# Pairing with the strand edges of a ubiquitin fold

An exposed beta-strand edge poses a double chemical problem: its backbone needs hydrogen-bond partners, while the greasy and charged side chains around it need compatible neighbours. The target here, the ubiquitin-like domain of Arabidopsis thaliana membrane-anchored ubiquitin-fold protein 2, presents such edges to an 87-residue minibinder. All structures and binding effects below are computed, not observed.

Target sequence: LEIKFRLNDGSDIGPKLFPDATTVATLKETVVAQWPRDKENGPKTVKDVKLISAGRILENNKTVGDC

Starting binder: SRKKRLKELKKRTKKALKEILKELEEEGDPDAIPQIFIPVPEKGKITIYEFPYPLGKKELRENLDEIAEEIAEIIVEEEEKAAAANQ

Co-folded model of the target and the binder:
């Protein structure tokens, strides 16, 4: 499963290939770890990252294949 | 219909934002600023969009309905773009 984060300035984190079994927590960790160093206001911890898919908050223990 | 999907997504998103606000209030961390990201599936991939401004506790309390509407509009707009790109 190819996943890319599109940031507000038009830049991207990824795209990267993730197995379907990858957890939501792992996606959040990726955003925290790979936030561009020249951008401000990146999330500091996984807890700061909220994924809202079709109006639902994705729980950390769910997998990307569940989405 | 686009209008029906927007209304449904806004309603669901508002519930989600209320849950986030409740968590922020319970933790009492004055520095916590949740960053909201919106996954939109495309053919064989997912693009996750950053919501364009920070959403602290005060902003969520004061503008919950407006923020829910903005997020719902992003979801619908990006879903429509993804559907068109997959033609």
């Amino acid at each position: 499963l190819e996943i890319k984060f599109r940031l507000n300035d038009g830049s991207d984190i990824g795209p990267k290939l993730f197995p379907d079994a990858t957890t939501v927590a792992t996606l959040k960790e990726t955003v925290v770890a790979q936030w561009p160093r020249d951008k401000e206001n990146g999330p500091k911890t996984v807890k700061d990252v909220k994924l809202i898919s079709a109006g639902r908050i994705l729980e950390n223990n769910k997998t990307v294949g569940d989405c | 219909s686009r209008k029906k999907r927007l209304k449904e997504l806004k309603k669901r998103t508002k519930k989600a934002l209320k849950e986030i606000l409740k968590e922020l209030e319970e933790e009492g961390d004055p520095d916590a600023i949740p960053q909201i990201f919106i996954p939109v599936p495309e053919k064989g991939k997912i693009t996750i969009y950053e919501f364009p401004y920070p959403l602290g506790k005060k902003e969520l309390r004061e503008n919950l309905d407006e923020i829910a509407e903005e997020i719902a509009e992003i979801i619908v707009e990006e879903e429509e773009k993804a559907a068109a790109a997959n033609q």

The binder pairs two strands with the target and rests its first helix alongside. Each mutant is made from, and compared with, the current lead, the best design so far. Mutations always refer to binder residues.

## Around the first strand

Could Pro39 to Met weaken the interaction with the target?

Result: Unlikely; it is predicted to strengthen it. Proline lies against target Ile52 and Ser53 but has no backbone NH to donate. Methionine forms a backbone hydrogen bond with Ile52 and reaches target Leu58 and Cys67, so both pairing and packing may contribute. This mutant becomes the current lead.

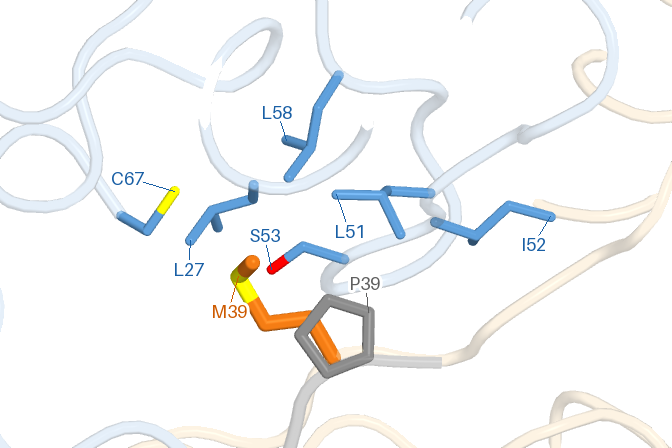
Pro39 to Met near target Ile52, Ser53, Leu58 and Cys67, with the old side chain gray, the new one orange and target residues blue. Only one of the repeated predictions is pictured each time, with dashes for its possible hydrogen bonds; only those that persist from model to model count as bonds in the text.

Is Ile36 to His tolerated without loss of affinity?

Result: No, predicted affinity falls. Isoleucine rests on target Ile52, whereas histidine lies against target Lys50. A polar ring is probably a poor replacement beside that hydrocarbon surface, and Ile36 stays.

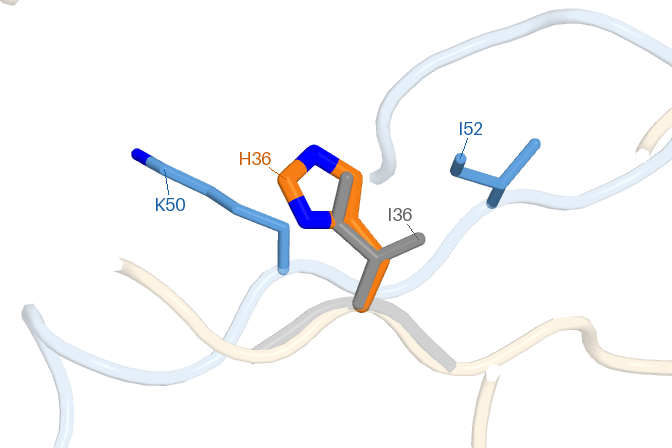
Ile36 to His beside target Lys50 and Ile52.

What is the net effect on binding of combining Glu19 to Gln with Ile36 to Ala?

Result: Essentially none is predicted. Position 19 loses a faint contact with target Ile57, and Ala36 only grazes target Lys50 and Ile52. Binder Ile38 now meets Ile52, which may compensate for the shorter side chain. Neither mutation is kept.

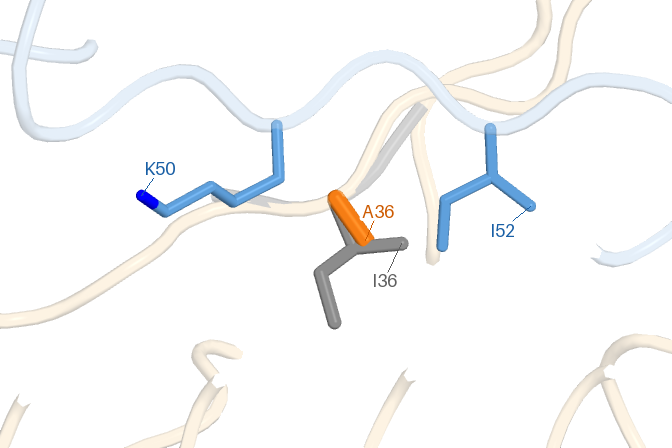
Ile36 to Ala beside target Lys50 and Ile52.

## Along the second strand

What happens to binding in the Lys45 to Phe mutant?

Result: It is expected to stay put. Either side chain leans on target Glu2, suggesting that the positive charge is dispensable. Binder Gly44 loses its backbone bond to Glu2, while binder Arg12 gains contact with target Arg56. The current lead stands.

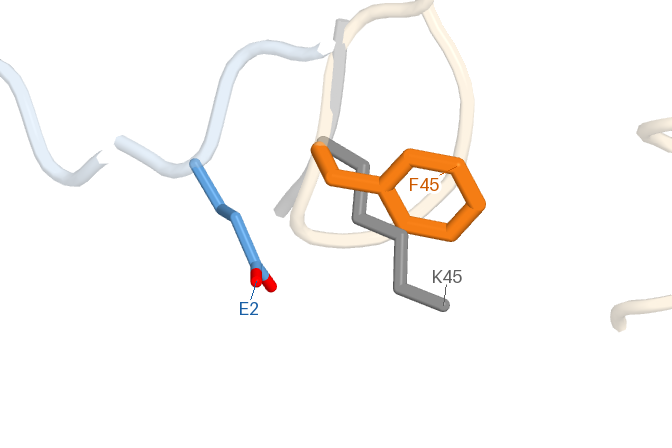
Lys45 to Phe next to target Glu2.

Could Ile48 to Gly weaken the interaction?

Result: Unlikely; the modelled interaction strengthens. Glycine gives up contact with target Ile3 and Phe5 but preserves backbone pairing with target Lys4 and Arg6. Among other shifts, binder Phe37 trades target Val49 for Phe5, and binder Gln35 meets target Trp35. Removing bulk may let the neighbours settle better. Gly48 joins Met39 in the current lead.

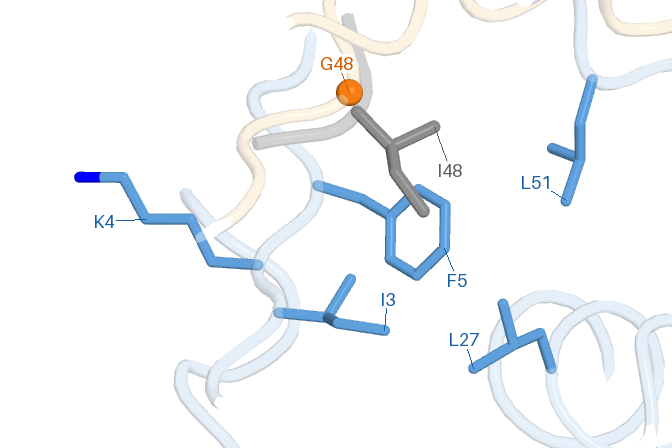
Ile48 to Gly near target Ile3, Lys4 and Phe5.

Is Lys45 to Arg tolerated without loss of affinity?

Result: Yes, with predicted affinity about unchanged. Arginine adds a salt bridge to the existing contact with target Glu2, but also approaches the positive target Lys4, and some neighbouring packing disappears. These effects may cancel, and Lys45 stays.

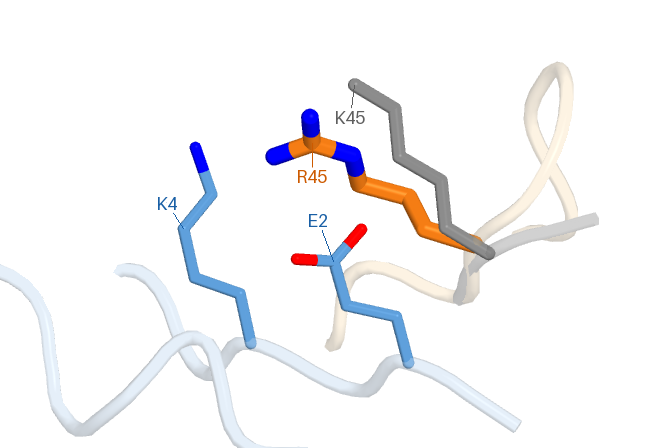
Lys45 to Arg with target Glu2 and Lys4.

What is the net effect on binding of Glu50 to Gln?

Result: No net effect is predicted. Like glutamate, glutamine pairs with the backbone of target Arg6, contacts target Leu7 and hydrogen-bonds to target Asn8. The negative charge therefore seems unnecessary. The current lead keeps Glu50.

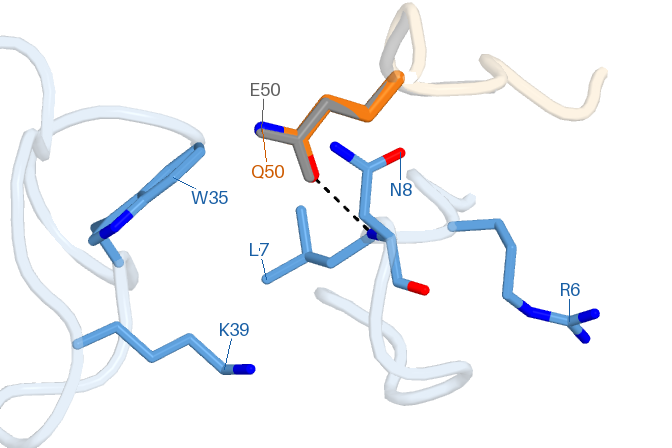
Glu50 to Gln near target Arg6, Leu7 and Asn8.

What happens to binding when Lys45 to Gln accompanies Gly48 to Lys?

Result: It is predicted to drop sharply. Position 45 leaves target Glu2. Lys48 meets target Trp35 and loses the backbone bond to target Lys4, which now pairs with binder Gly44, implying a shifted strand. Since position 45 accepts other residues, crowding by the long, charged Lys48 is a plausible cause, although neither mutation is tested alone. Both are dropped.

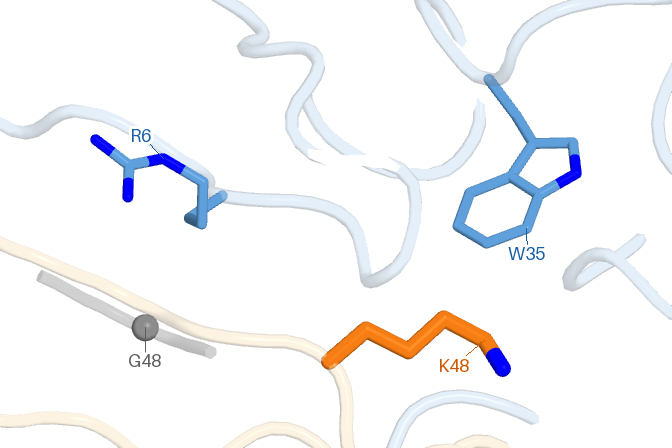
Gly48 to Lys near target Arg6 and Trp35, with the old binder laid onto the new pose.

## Across the helix and both strands

Could Thr13 to Asn weaken the interaction?

Result: Unlikely; computed binding stays similar. On the first helix, threonine only brushes target Gly55, and asparagine skims both that residue and target Ile52. The position appears peripheral, and Thr13 remains.

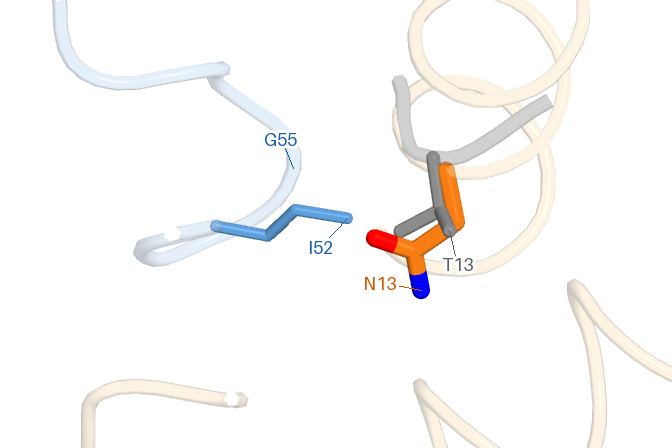
Thr13 to Asn near target Ile52 and Gly55.

Is Ile36 to Thr tolerated without loss of affinity?

Result: No, the predicted loss is large. Both side chains touch target Lys50 and Ile52, so those contacts do not explain the drop. Together with the histidine and alanine mutants, it suggests that polarity costs more here than small size, perhaps because a polar group is partly shielded from water. Ile36 stays.

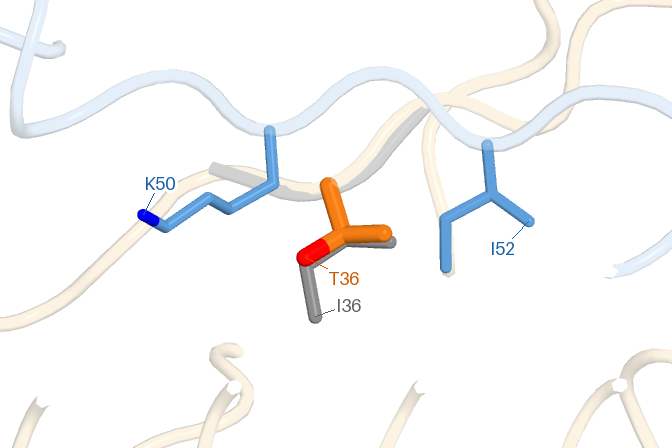
Ile36 to Thr beside target Lys50 and Ile52.

What is the net effect on binding of Ile46 to Phe together with Tyr49 to Gln?

Result: Little or none is expected. Phe46 retains isoleucine's backbone pairing and its contacts with target Leu1 and Ile3, and extends to target Leu58 and Cys67. Gln49 lies along target Arg6, as tyrosine does. The mutations may be individually neutral or may offset each other, and neither is carried forward.

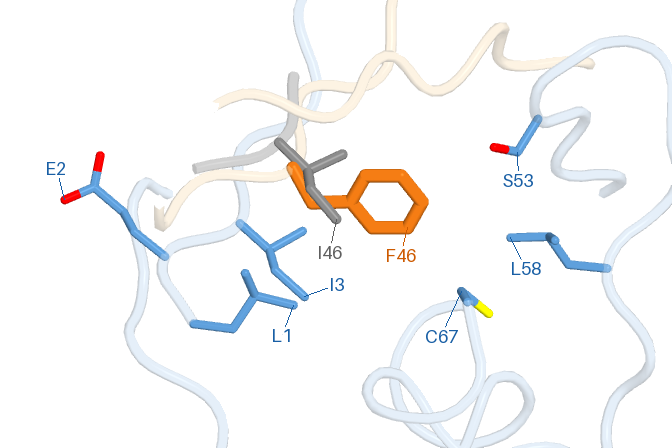
Ile46 to Phe among target Leu1, Ile3, Leu58 and Cys67.

What happens to binding with Leu9 to Phe plus Glu50 to Leu?

Result: It is predicted to go down. Position 9 touches target Ala54 either way. Leu50 still lies against target Leu7 and Asn8, but its side chain cannot hydrogen-bond to Asn8, and binder Phe51 loses its backbone bond to that residue too. This lost network is a likely cause, though Phe9 may contribute. The current lead is unchanged.

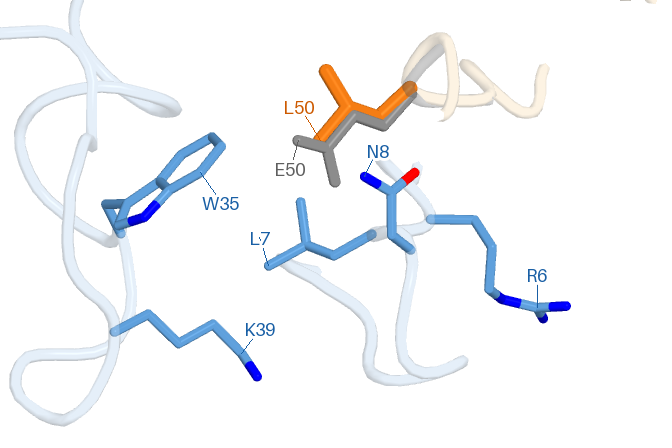
Glu50 to Leu near target Arg6, Leu7 and Asn8.

## The first helix and first strand

Could Glu19 to Asp weaken the interaction?

Result: Unlikely; it is predicted to stay similar. Both acids make only glancing contact with target Ile57, so shortening the side chain apparently sacrifices little. Aspartate is not adopted.

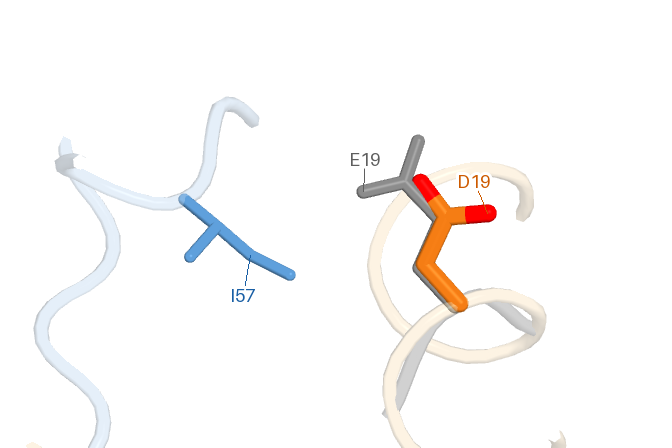
Glu19 to Asp beside target Ile57.

Is Gln35 to Lys tolerated without loss of affinity?

Result: Yes, modelled affinity holds steady. Lysine preserves the contacts with target Trp35 and Pro43 and the backbone pairing with target Asp48 and Lys50. An added hydrogen bond to the backbone of target Asn41 brings no evident benefit, and Gln35 stays.

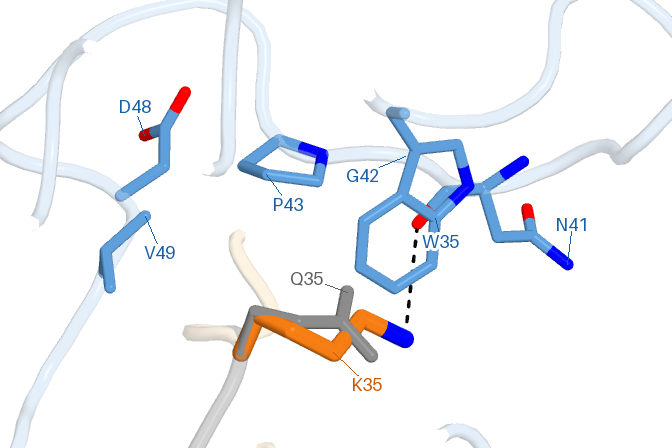
Gln35 to Lys near target Trp35, Asn41, Pro43 and Asp48.

What is the net effect on binding of Phe37 to Ala?

Result: A large net loss is predicted. The ring nestles among target Phe5, Leu7, Val31, Trp35 and Leu51, of which alanine reaches only Phe5. Backbone pairing with target Lys50 and Ile52 survives, pointing to the emptied hydrophobic pocket as the probable cause. Phe37 is retained.

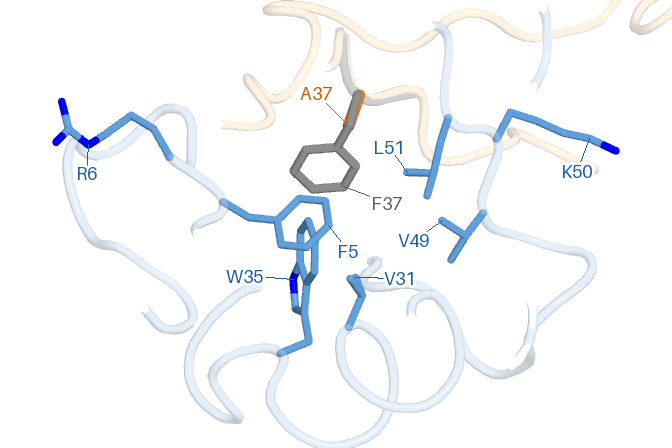
Phe37 to Ala among target Phe5, Val31, Trp35 and Leu51.

What happens to binding in the Arg12 to Tyr mutant?

Result: It is expected to stay put. Tyrosine keeps the contact with target Gly55 and exchanges a hydrogen bond to the backbone of target Ala54 for packing against target Arg56. The trade seems even, and Arg12 remains.

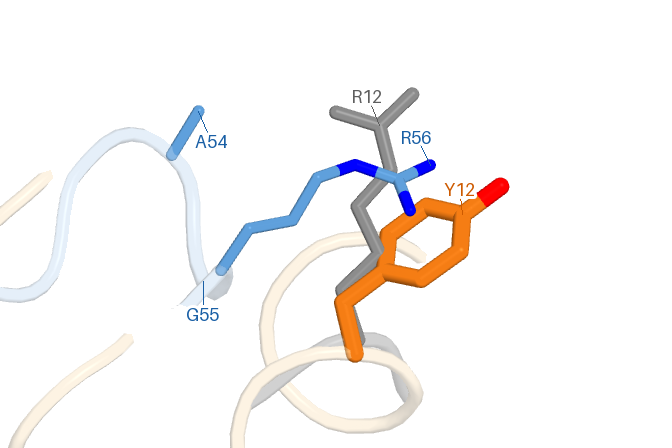
Arg12 to Tyr beside target Ala54, Gly55 and Arg56.

Could Glu19 to Arg, combined with Thr47 to Glu, weaken the interaction?

Result: Unlikely; the pair is predicted to strengthen it. Where glutamate hardly reaches target Ile57, Arg19 rests against it and forms a salt bridge with target Glu59. On the second strand, Glu47 touches target Lys4 as threonine does, now offering an opposite charge, though no salt bridge appears. Better charge matching may explain the gain, but the individual contributions are unknown. Both mutations enter the current lead.

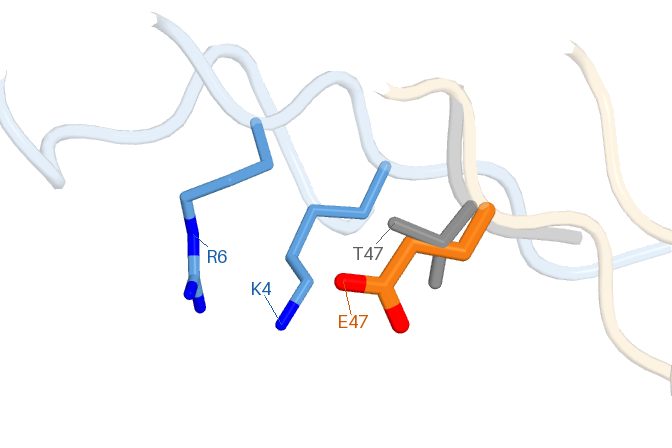
Thr47 to Glu near target Lys4 and Arg6.

## The whole interface

The best design overall carries Glu19 to Arg, Pro39 to Met, Thr47 to Glu and Ile48 to Gly. Its predicted binding is far better than that of the starting binder, and its interface is modelled with confidence.

Final binder: SRKKRLKELKKRTKKALKRILKELEEEGDPDAIPQIFIMVPEKGKIEGYEFPYPLGKKELRENLDEIAEEIAEIIVEEEEKAAAANQ

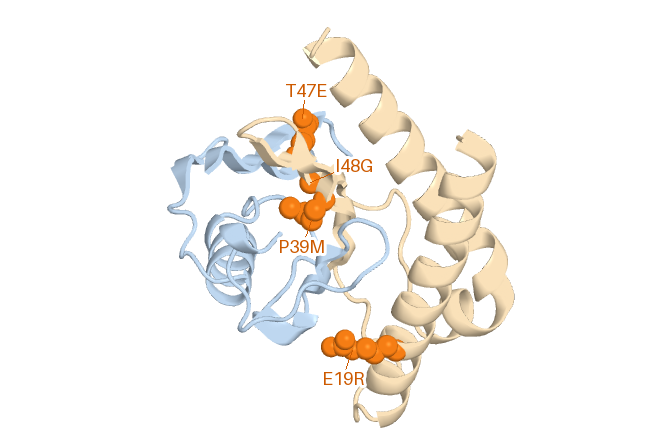
The final complex, with the target pale blue, the binder pale orange and side chains that differ from the start as orange spheres.

The predictions favor a binder whose strands pair with the target backbone around a large hydrophobic anchor, Phe37. On the same binder strand, they favor a nonpolar residue at 36 and methionine over proline at 39. On the second strand, they favor glycine at 48 and a hydrogen-bonding glutamate or glutamine at 50, facing target Asn8. Binder Arg19 and Glu47 are favored as a pair, each near an opposite charge on the target. Binder positions 12, 13 and 35 tolerate the replacements tried, as does 45 when changed alone.

The predictions argue against shrinking binder Phe37 to alanine or placing a polar side chain at 36. Less certainly, because the evidence comes from double mutants, they also argue against lysine at 48 and leucine at 50.